Designing a nanobody against acyl-coenzyme A thioesterase THEM4

Target, THEM4 from Bdellovibrionales: MSQNIKDSIKGSANQKLNYDPALKVERPYPGDAEGSYVLDAYPDVHQMVLLKSPNAGELHGKILFGKKAAGPPGHVHGGCQAAVLDEMMGSCGWHNGMGVLAGKIEVEFLHLVPCGVEIDLKARVLQKENRKVTIAAELWHGEKLLAQSKGLFIILKEDKLEFLDKIKKQDTSTK

Starting nanobody, numbered sequentially rather than by an antibody scheme: QVQLVESGGGLVQPGRSLRLSCAASGYDISNYLTAWYRQAPGKQRELVASIIGDDNTNYADSVKGRFTISRDNGKNTVYLQMNSLKPEDTAVYYCNVPVTNYWGQGTQVTVSS

Folding the sequences together gives this model.
Amino acid sequence: MSQNIKDSIKGSANQKLNYDPALKVERPYPGDAEGSYVLDAYPDVHQMVLLKSPNAGELHGKILFGKKAAGPPGHVHGGCQAAVLDEMMGSCGWHNGMGVLAGKIEVEFLHLVPCGVEIDLKARVLQKENRKVTIAAELWHGEKLLAQSKGLFIILKEDKLEFLDKIKKQDTSTK
Amino acid sequence: QVQLVESGGGLVQPGRSLRLSCAASGYDISNYLTAWYRQAPGKQRELVASIIGDDNTNYADSVKGRFTISRDNGKNTVYLQMNSLKPEDTAVYYCNVPVTNYWGQGTQVTVSS
């Protein structure tokens, strides 16, 4: 069997992400139904789930990158990793009761991330100073850290949160 | 060296109140998440409440409406006000500042008639 056939089987849309459904966390921030750039991606890009953590200030997850997420052959594009890490950090803030938007993110690519392999996602709140929240996130394969990020997030003021909530309700009612 | 010291535990009757304190030294915890956990005999440690900043708090469902977490940054201390205590609240209570991965030694709370 050729290497191309093996690569096409690995990371296919038929491959299913394995996780405990009792730990699943639904999208913690407002947005259009099925409109999340990262969480609602097509399966051949990736399959992603947010998961509960027993630890305060955390959010976990799992992801299975598909062949459409590739940059180097058989491995995940850096931009796809950055988008997933940004999603984890923002969702972690919202999940922990802080309505945030990203101000700045930094990503460190430590090792190549293979497509077609289940990757563990971890995010945690590091620090909050007034409206500035520092959040970190990581991609793991087993005990190996593959990529990590840190971001500065800004807590939305009450009037902006009300505005976003109003848009969400309006969108779901008119559809 | 970071130290977290829990205090305020004791034996109380059901329906009464206790206030736990977590005093930190060696590390300014003002800008960091601080959490209370509890562990009953033979059970796993569970999250009770957490606070970051002055007003970003989370609570386990089993304690919502009865427990309040707060902080006094001038004293570098986090509190857990426990009202309407039940026998199921009996446990050793620990505070933790997750970014330091440091835990206190715990304080025993016993709720019995």

Every structure here is predicted, and every outcome is inferred from those predictions rather than measured.

Mutant 1. N31H comes out about level with the starting design in the prediction. Asn31, in the binder's CDR1, lies against target Gln127, Lys128 and Glu129, and its backbone hydrogen-bonds to that of Lys128. Histidine keeps this bond but packs only against Glu129, while binder Ile52 picks up target Gln127. The swap may be tolerated because the main-chain pairing survives. The starting design remains the running best.

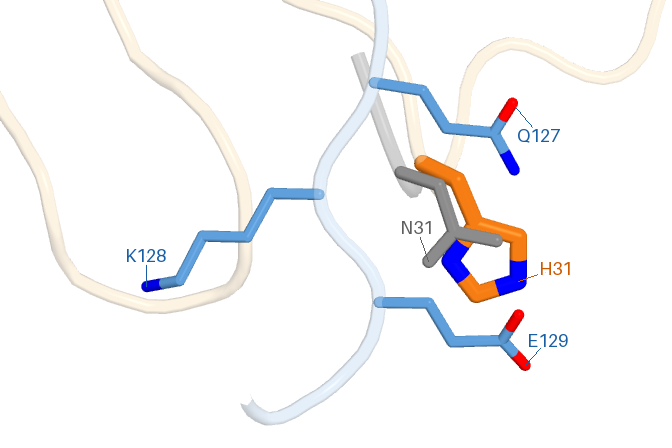
N31H beside target Gln127, Lys128 and Glu129, with the old side chain gray, the new one orange and target residues blue. Here and below, any dashes link polar atoms that lie close in one sampled model; only those that persist from model to model count as bonds in the text.

Mutant 2. L33K+P98K falls far behind in the prediction. Binder Leu33 in CDR1 rests on target Ala56, and Pro98 in CDR3 grazes target Ala56 and Arg124. With two lysines, the nanobody cannot be placed reliably. Positive charge plausibly suits neither an alanine nor an arginine neighbour, but the two effects cannot be separated.

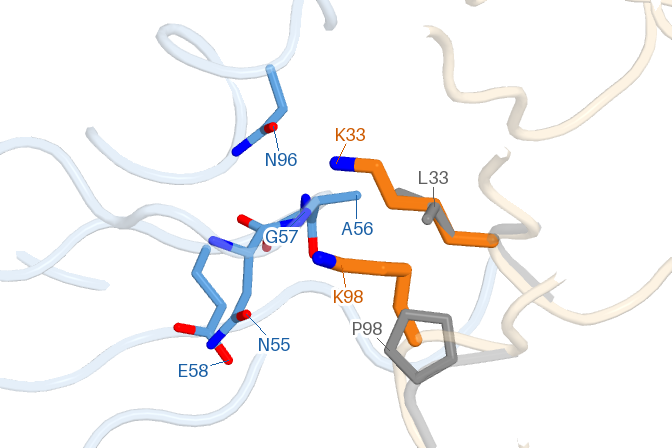
L33K+P98K laid onto the earlier pose, near target Asn55, Ala56 and Gly57.

Mutant 3. G53F comes out far behind. Gly53, in the binder's CDR2, only brushes target Lys128, yet phenylalanine there leaves no dependable model of the complex. The ring may lack room, or the loop may need a backbone shape that only glycine adopts easily.

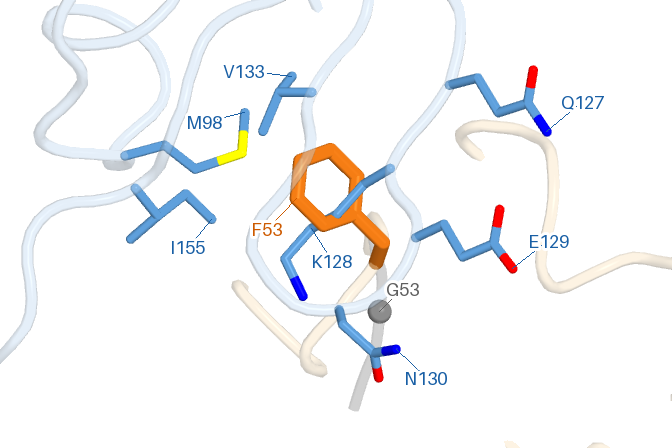
G53F overlaid on the earlier pose, with target Met98, Lys128 and Asn130.

Mutant 4. The prediction puts A35L+G53Y far behind. Binder Ala35 in CDR1 and Gly53 make only glancing contact with target Ala56 and Lys128, respectively, and enlarging both leaves the binding mode uncertain. Tyrosine probably shares phenylalanine's difficulty, so little can be concluded about the leucine.

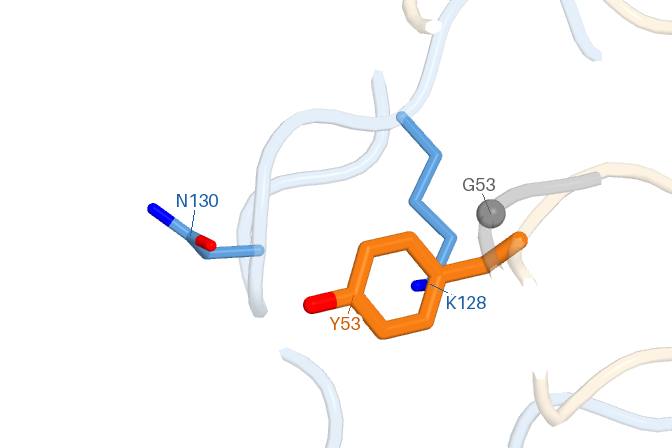
G53Y superimposed on the earlier pose, beside target Lys128 and Asn130.

Mutant 5. N56M+T100I comes out ahead in the prediction and becomes the running best. In CDR2, binder Asn56 hydrogen-bonds to the backbone of target Gly97 and touches Met98. Methionine gives up the bond and lies against target Gly97, Met98 and Lys128. Neither threonine nor isoleucine at binder position 100 holds a steady contact. Elsewhere, binder Leu33 gains a main-chain hydrogen bond with target Leu126, Ser30 gains a backbone bond to target Gln127, and Ile52 shifts from target Met98 to Val125. Binder Asn31 and Val99 lose their packing with target Glu129 and Leu126, respectively. A flexible nonpolar side chain may fit this patch better, though neither substitution is tested alone.

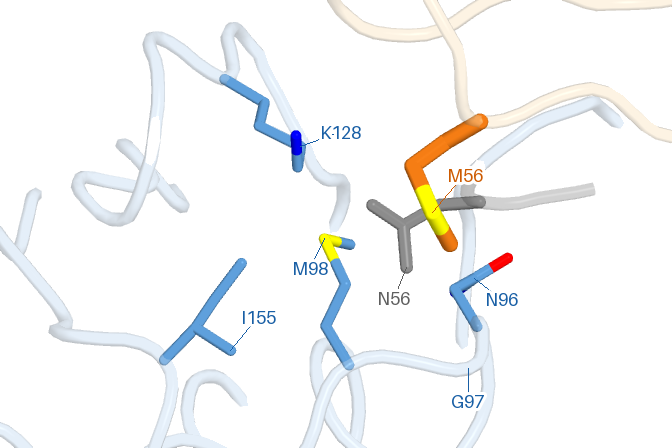
N56M among target Gly97, Met98 and Lys128.

Mutant 6. With Y32R, the design drops behind the running best. Tyr32 in the binder's CDR1 leans on target Gln127, whereas arginine hydrogen-bonds to it. Binder Ser30 loses its own bond to that glutamine, and Val99 regains target Leu126. An exposed hydrogen bond competes with water and may not repay what is lost.

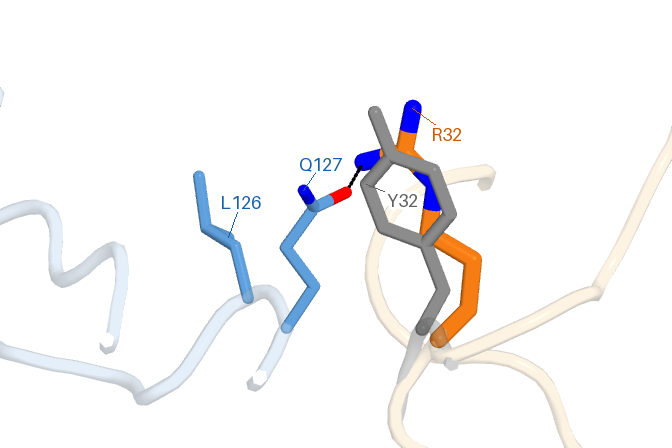
Y32R next to target Leu126 and Gln127.

Mutant 7. Y32K+G53E lands far behind in the prediction. Charged side chains replace the binder's ring against target Gln127 and its glycine near target Lys128, and no trustworthy complex emerges. Glutamate might in principle pair with that lysine, but losing the glycine is a likely liability.

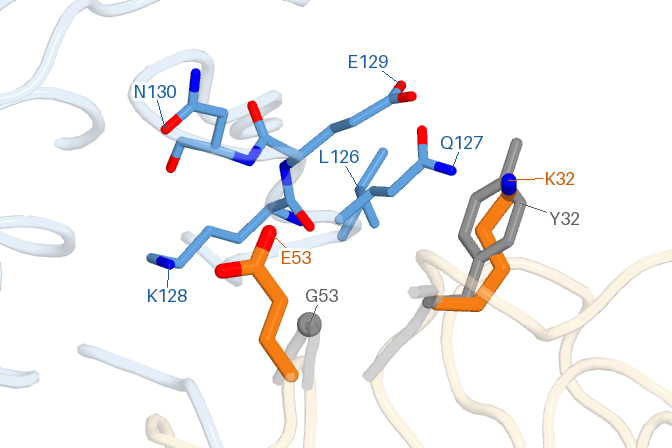
Y32K+G53E laid onto the earlier pose, along target Leu126 to Asn130.

Mutant 8. S50H+G53A comes out far behind. In CDR2, binder Ser50 skims target Ala56 and Gly53 skims target Lys128, while the mutant has no settled placement. Even a methyl group may be too much at position 53, although the bulky histidine could equally be responsible.

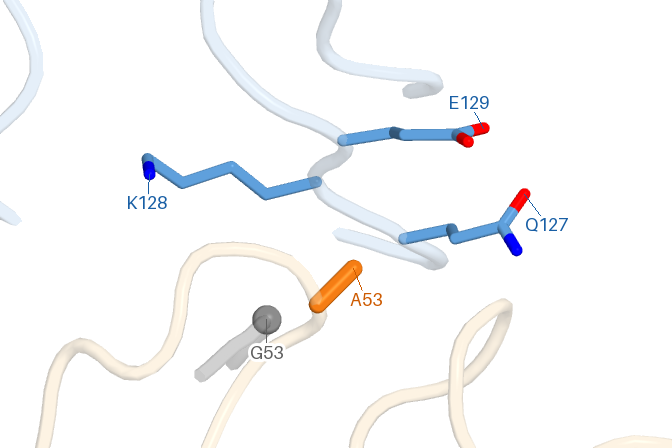
G53A overlaid on the earlier pose, by target Gln127, Lys128 and Glu129.

Mutant 9. Y32P+T34V moves ahead in the prediction, and both CDR1 substitutions are carried forward. Binder Tyr32 packs against target Gln127, whereas proline only grazes it and Leu126. Position 34 has no steady target contact before or after. Binder Asn31 gains packing with target Lys128 and Glu129, and Val99 with target Leu126, while Ser30 loses its bond to target Gln127. The benefit may be indirect: proline restricts the backbone and valine favors an extended chain, so either could help shape the loop.

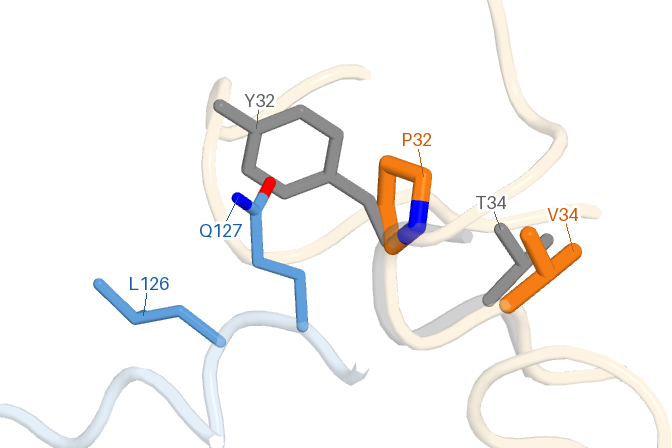
Y32P+T34V with target Leu126 and Gln127.

Mutant 10. S50D+V99L ends up far behind the running best. Binder Ser50 lightly touches target Ala56, and Val99 in CDR3 sits against target Leu126. The mutant's contacts cannot be modelled with confidence. Aspartate may bury an unpaired charge, or leucine may fit poorly.

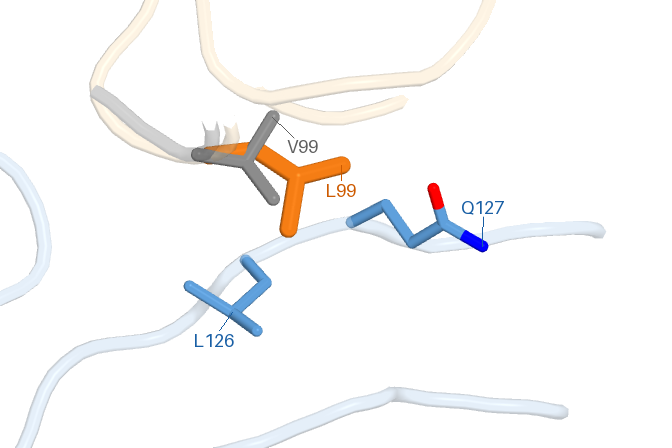
V99L superimposed on the earlier pose, near target Leu126 and Gln127.

Mutant 11. N31D comes out far behind in the prediction. Binder Asn31 pairs its backbone with target Lys128 and packs against Lys128 and Glu129. Aspartate has almost the same shape, yet gives no reliable complex. Since histidine is tolerated here, the likely problem is negative charge close to target Glu129.

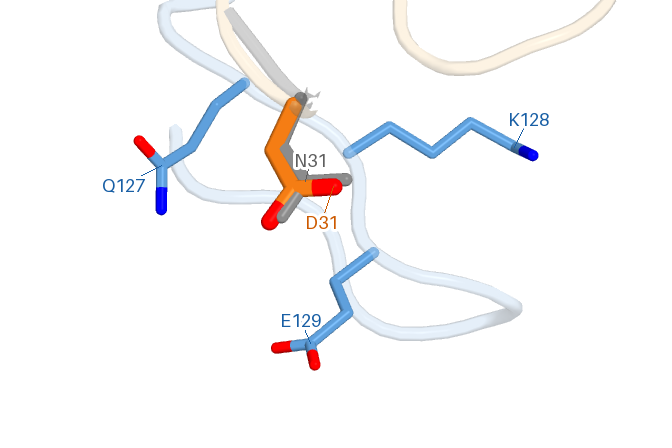
N31D beside target Gln127, Lys128 and Glu129.

Mutant 12. I52A leaves the design far behind. Ile52 in the binder's CDR2 spans target Val125 and Lys128, and with alanine the nanobody finds no convincing position. A methyl group is presumably too short to supply this nonpolar packing.

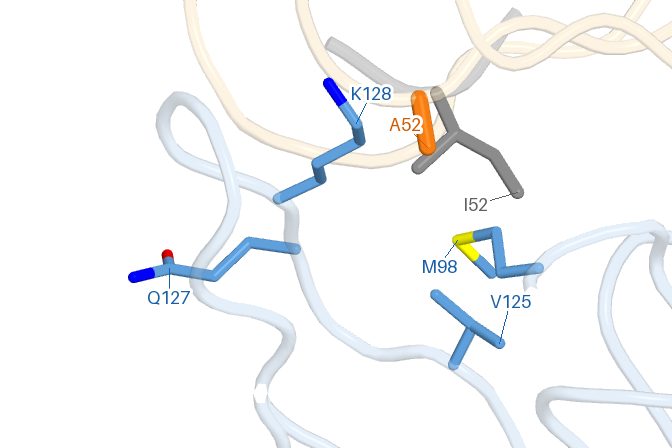
I52A facing target Met98, Val125 and Lys128.

Mutant 13. The prediction places P32S+I52M behind. Like proline, binder Ser32 only brushes target Leu126 and Gln127. Binder Met52 keeps isoleucine's partners and adds target Met98. Binder Met56 also picks up that methionine and Leu33 reaches target Val125, but Asn31 stops packing against target Lys128. These contacts do not readily explain the result, though greater flexibility at either substituted position might.

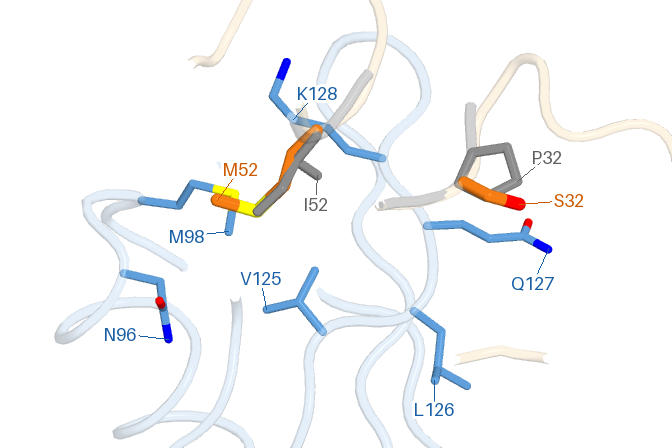
P32S+I52M with target Met98 and Val125 to Lys128.

Mutant 14. V99E comes out ahead in the prediction and joins the running best. Like valine, binder Glu99 packs against target Leu126, but it also hydrogen-bonds to target Gln127. Binder Asn31 gains packing with that glutamine, and Leu33 with target Val125. Glutamate seems to suit this mixed surface, its methylene groups meeting the leucine while its polar tip reaches a bonding partner.

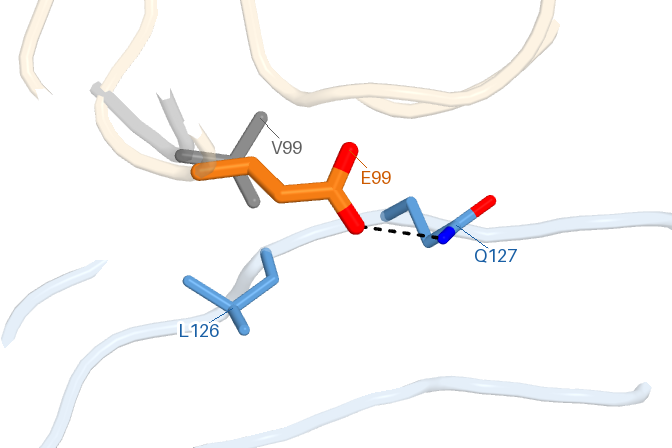
V99E next to target Leu126 and Gln127.

Mutant 15. L33K+E99M falls far behind. Binder Leu33 contacts target Ala56 and Val125 and pairs with the Leu126 backbone, while binder Glu99 engages target Leu126 and Gln127. The mutant has no well-defined binding mode. Lysine at this nonpolar site is again suspect, but methionine also removes glutamate's polar tip.

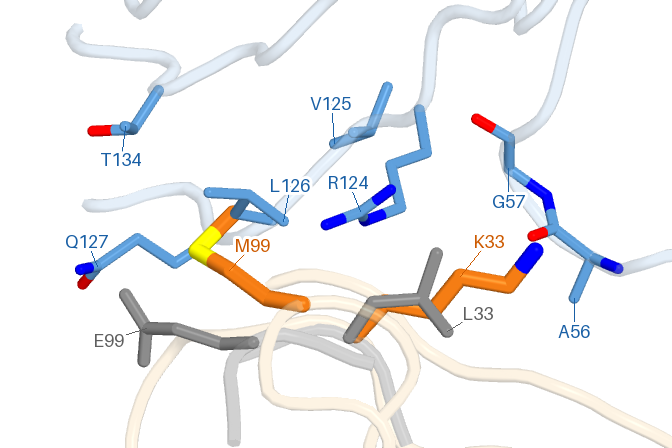
L33K+E99M laid onto the earlier pose, near target Ala56 and Val125 to Gln127.

Mutant 16. P32Q+G53Q comes out far behind in the prediction. Binder Pro32 and Gly53 only skim target Leu126 to Lys128, yet with glutamines the placement becomes unreliable. Both original residues may matter for loop shape, and the result matches every other loss of Gly53.

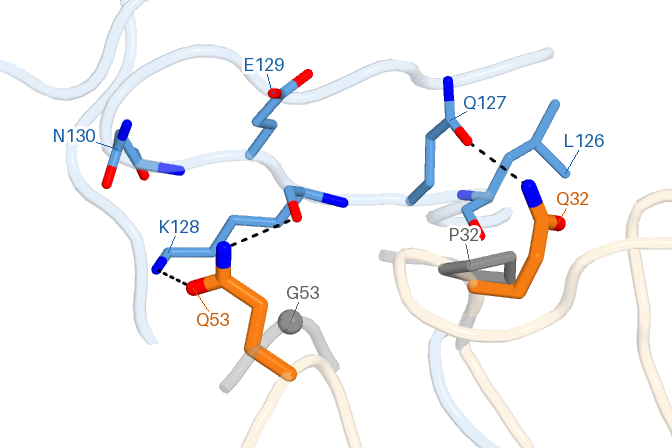
P32Q+G53Q along target Leu126 to Asn130.

The overall best is mutant 14, carrying Y32P+T34V+N56M+V99E+T100I. It comes out far ahead of the starting design in the prediction, with a moderately confident modelled interface.

Its sequence is: QVQLVESGGGLVQPGRSLRLSCAASGYDISNPLVAWYRQAPGKQRELVASIIGDDMTNYADSVKGRFTISRDNGKNTVYLQMNSLKPEDTAVYYCNVPEINYWGQGTQVTVSS

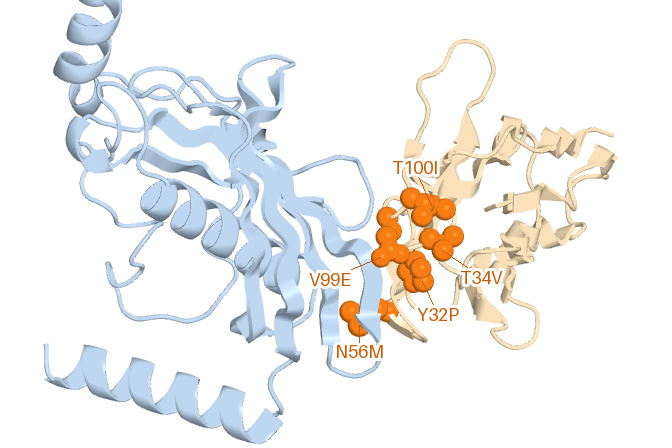
The whole final complex, with the target pale blue, the binder pale orange and side chains that differ from the start as orange spheres.

The predictions favor a binder that pairs with the target strand from Val125 to Glu129 through the backbones of binder positions 31 and 33. Position 31 accepts asparagine or histidine. Nonpolar binder side chains surround this pairing: Leu33 on target Ala56 and Val125, Ile52 on target Val125 and Lys128, and Met56 on target Gly97 and Lys128. Binder Glu99 combines packing with a hydrogen bond, while framework Tyr37 bonds to the backbone of target Ala56 and Leu47 rests against that residue. The predictions also favor keeping the binder's Gly53 and its Pro32 and Val34 pair. They disfavor aspartate at 31, arginine at 32, alanine at 52 and bulk at 53. On the weaker evidence of paired substitutions, they also disfavor lysine at 33 and histidine or aspartate at 50.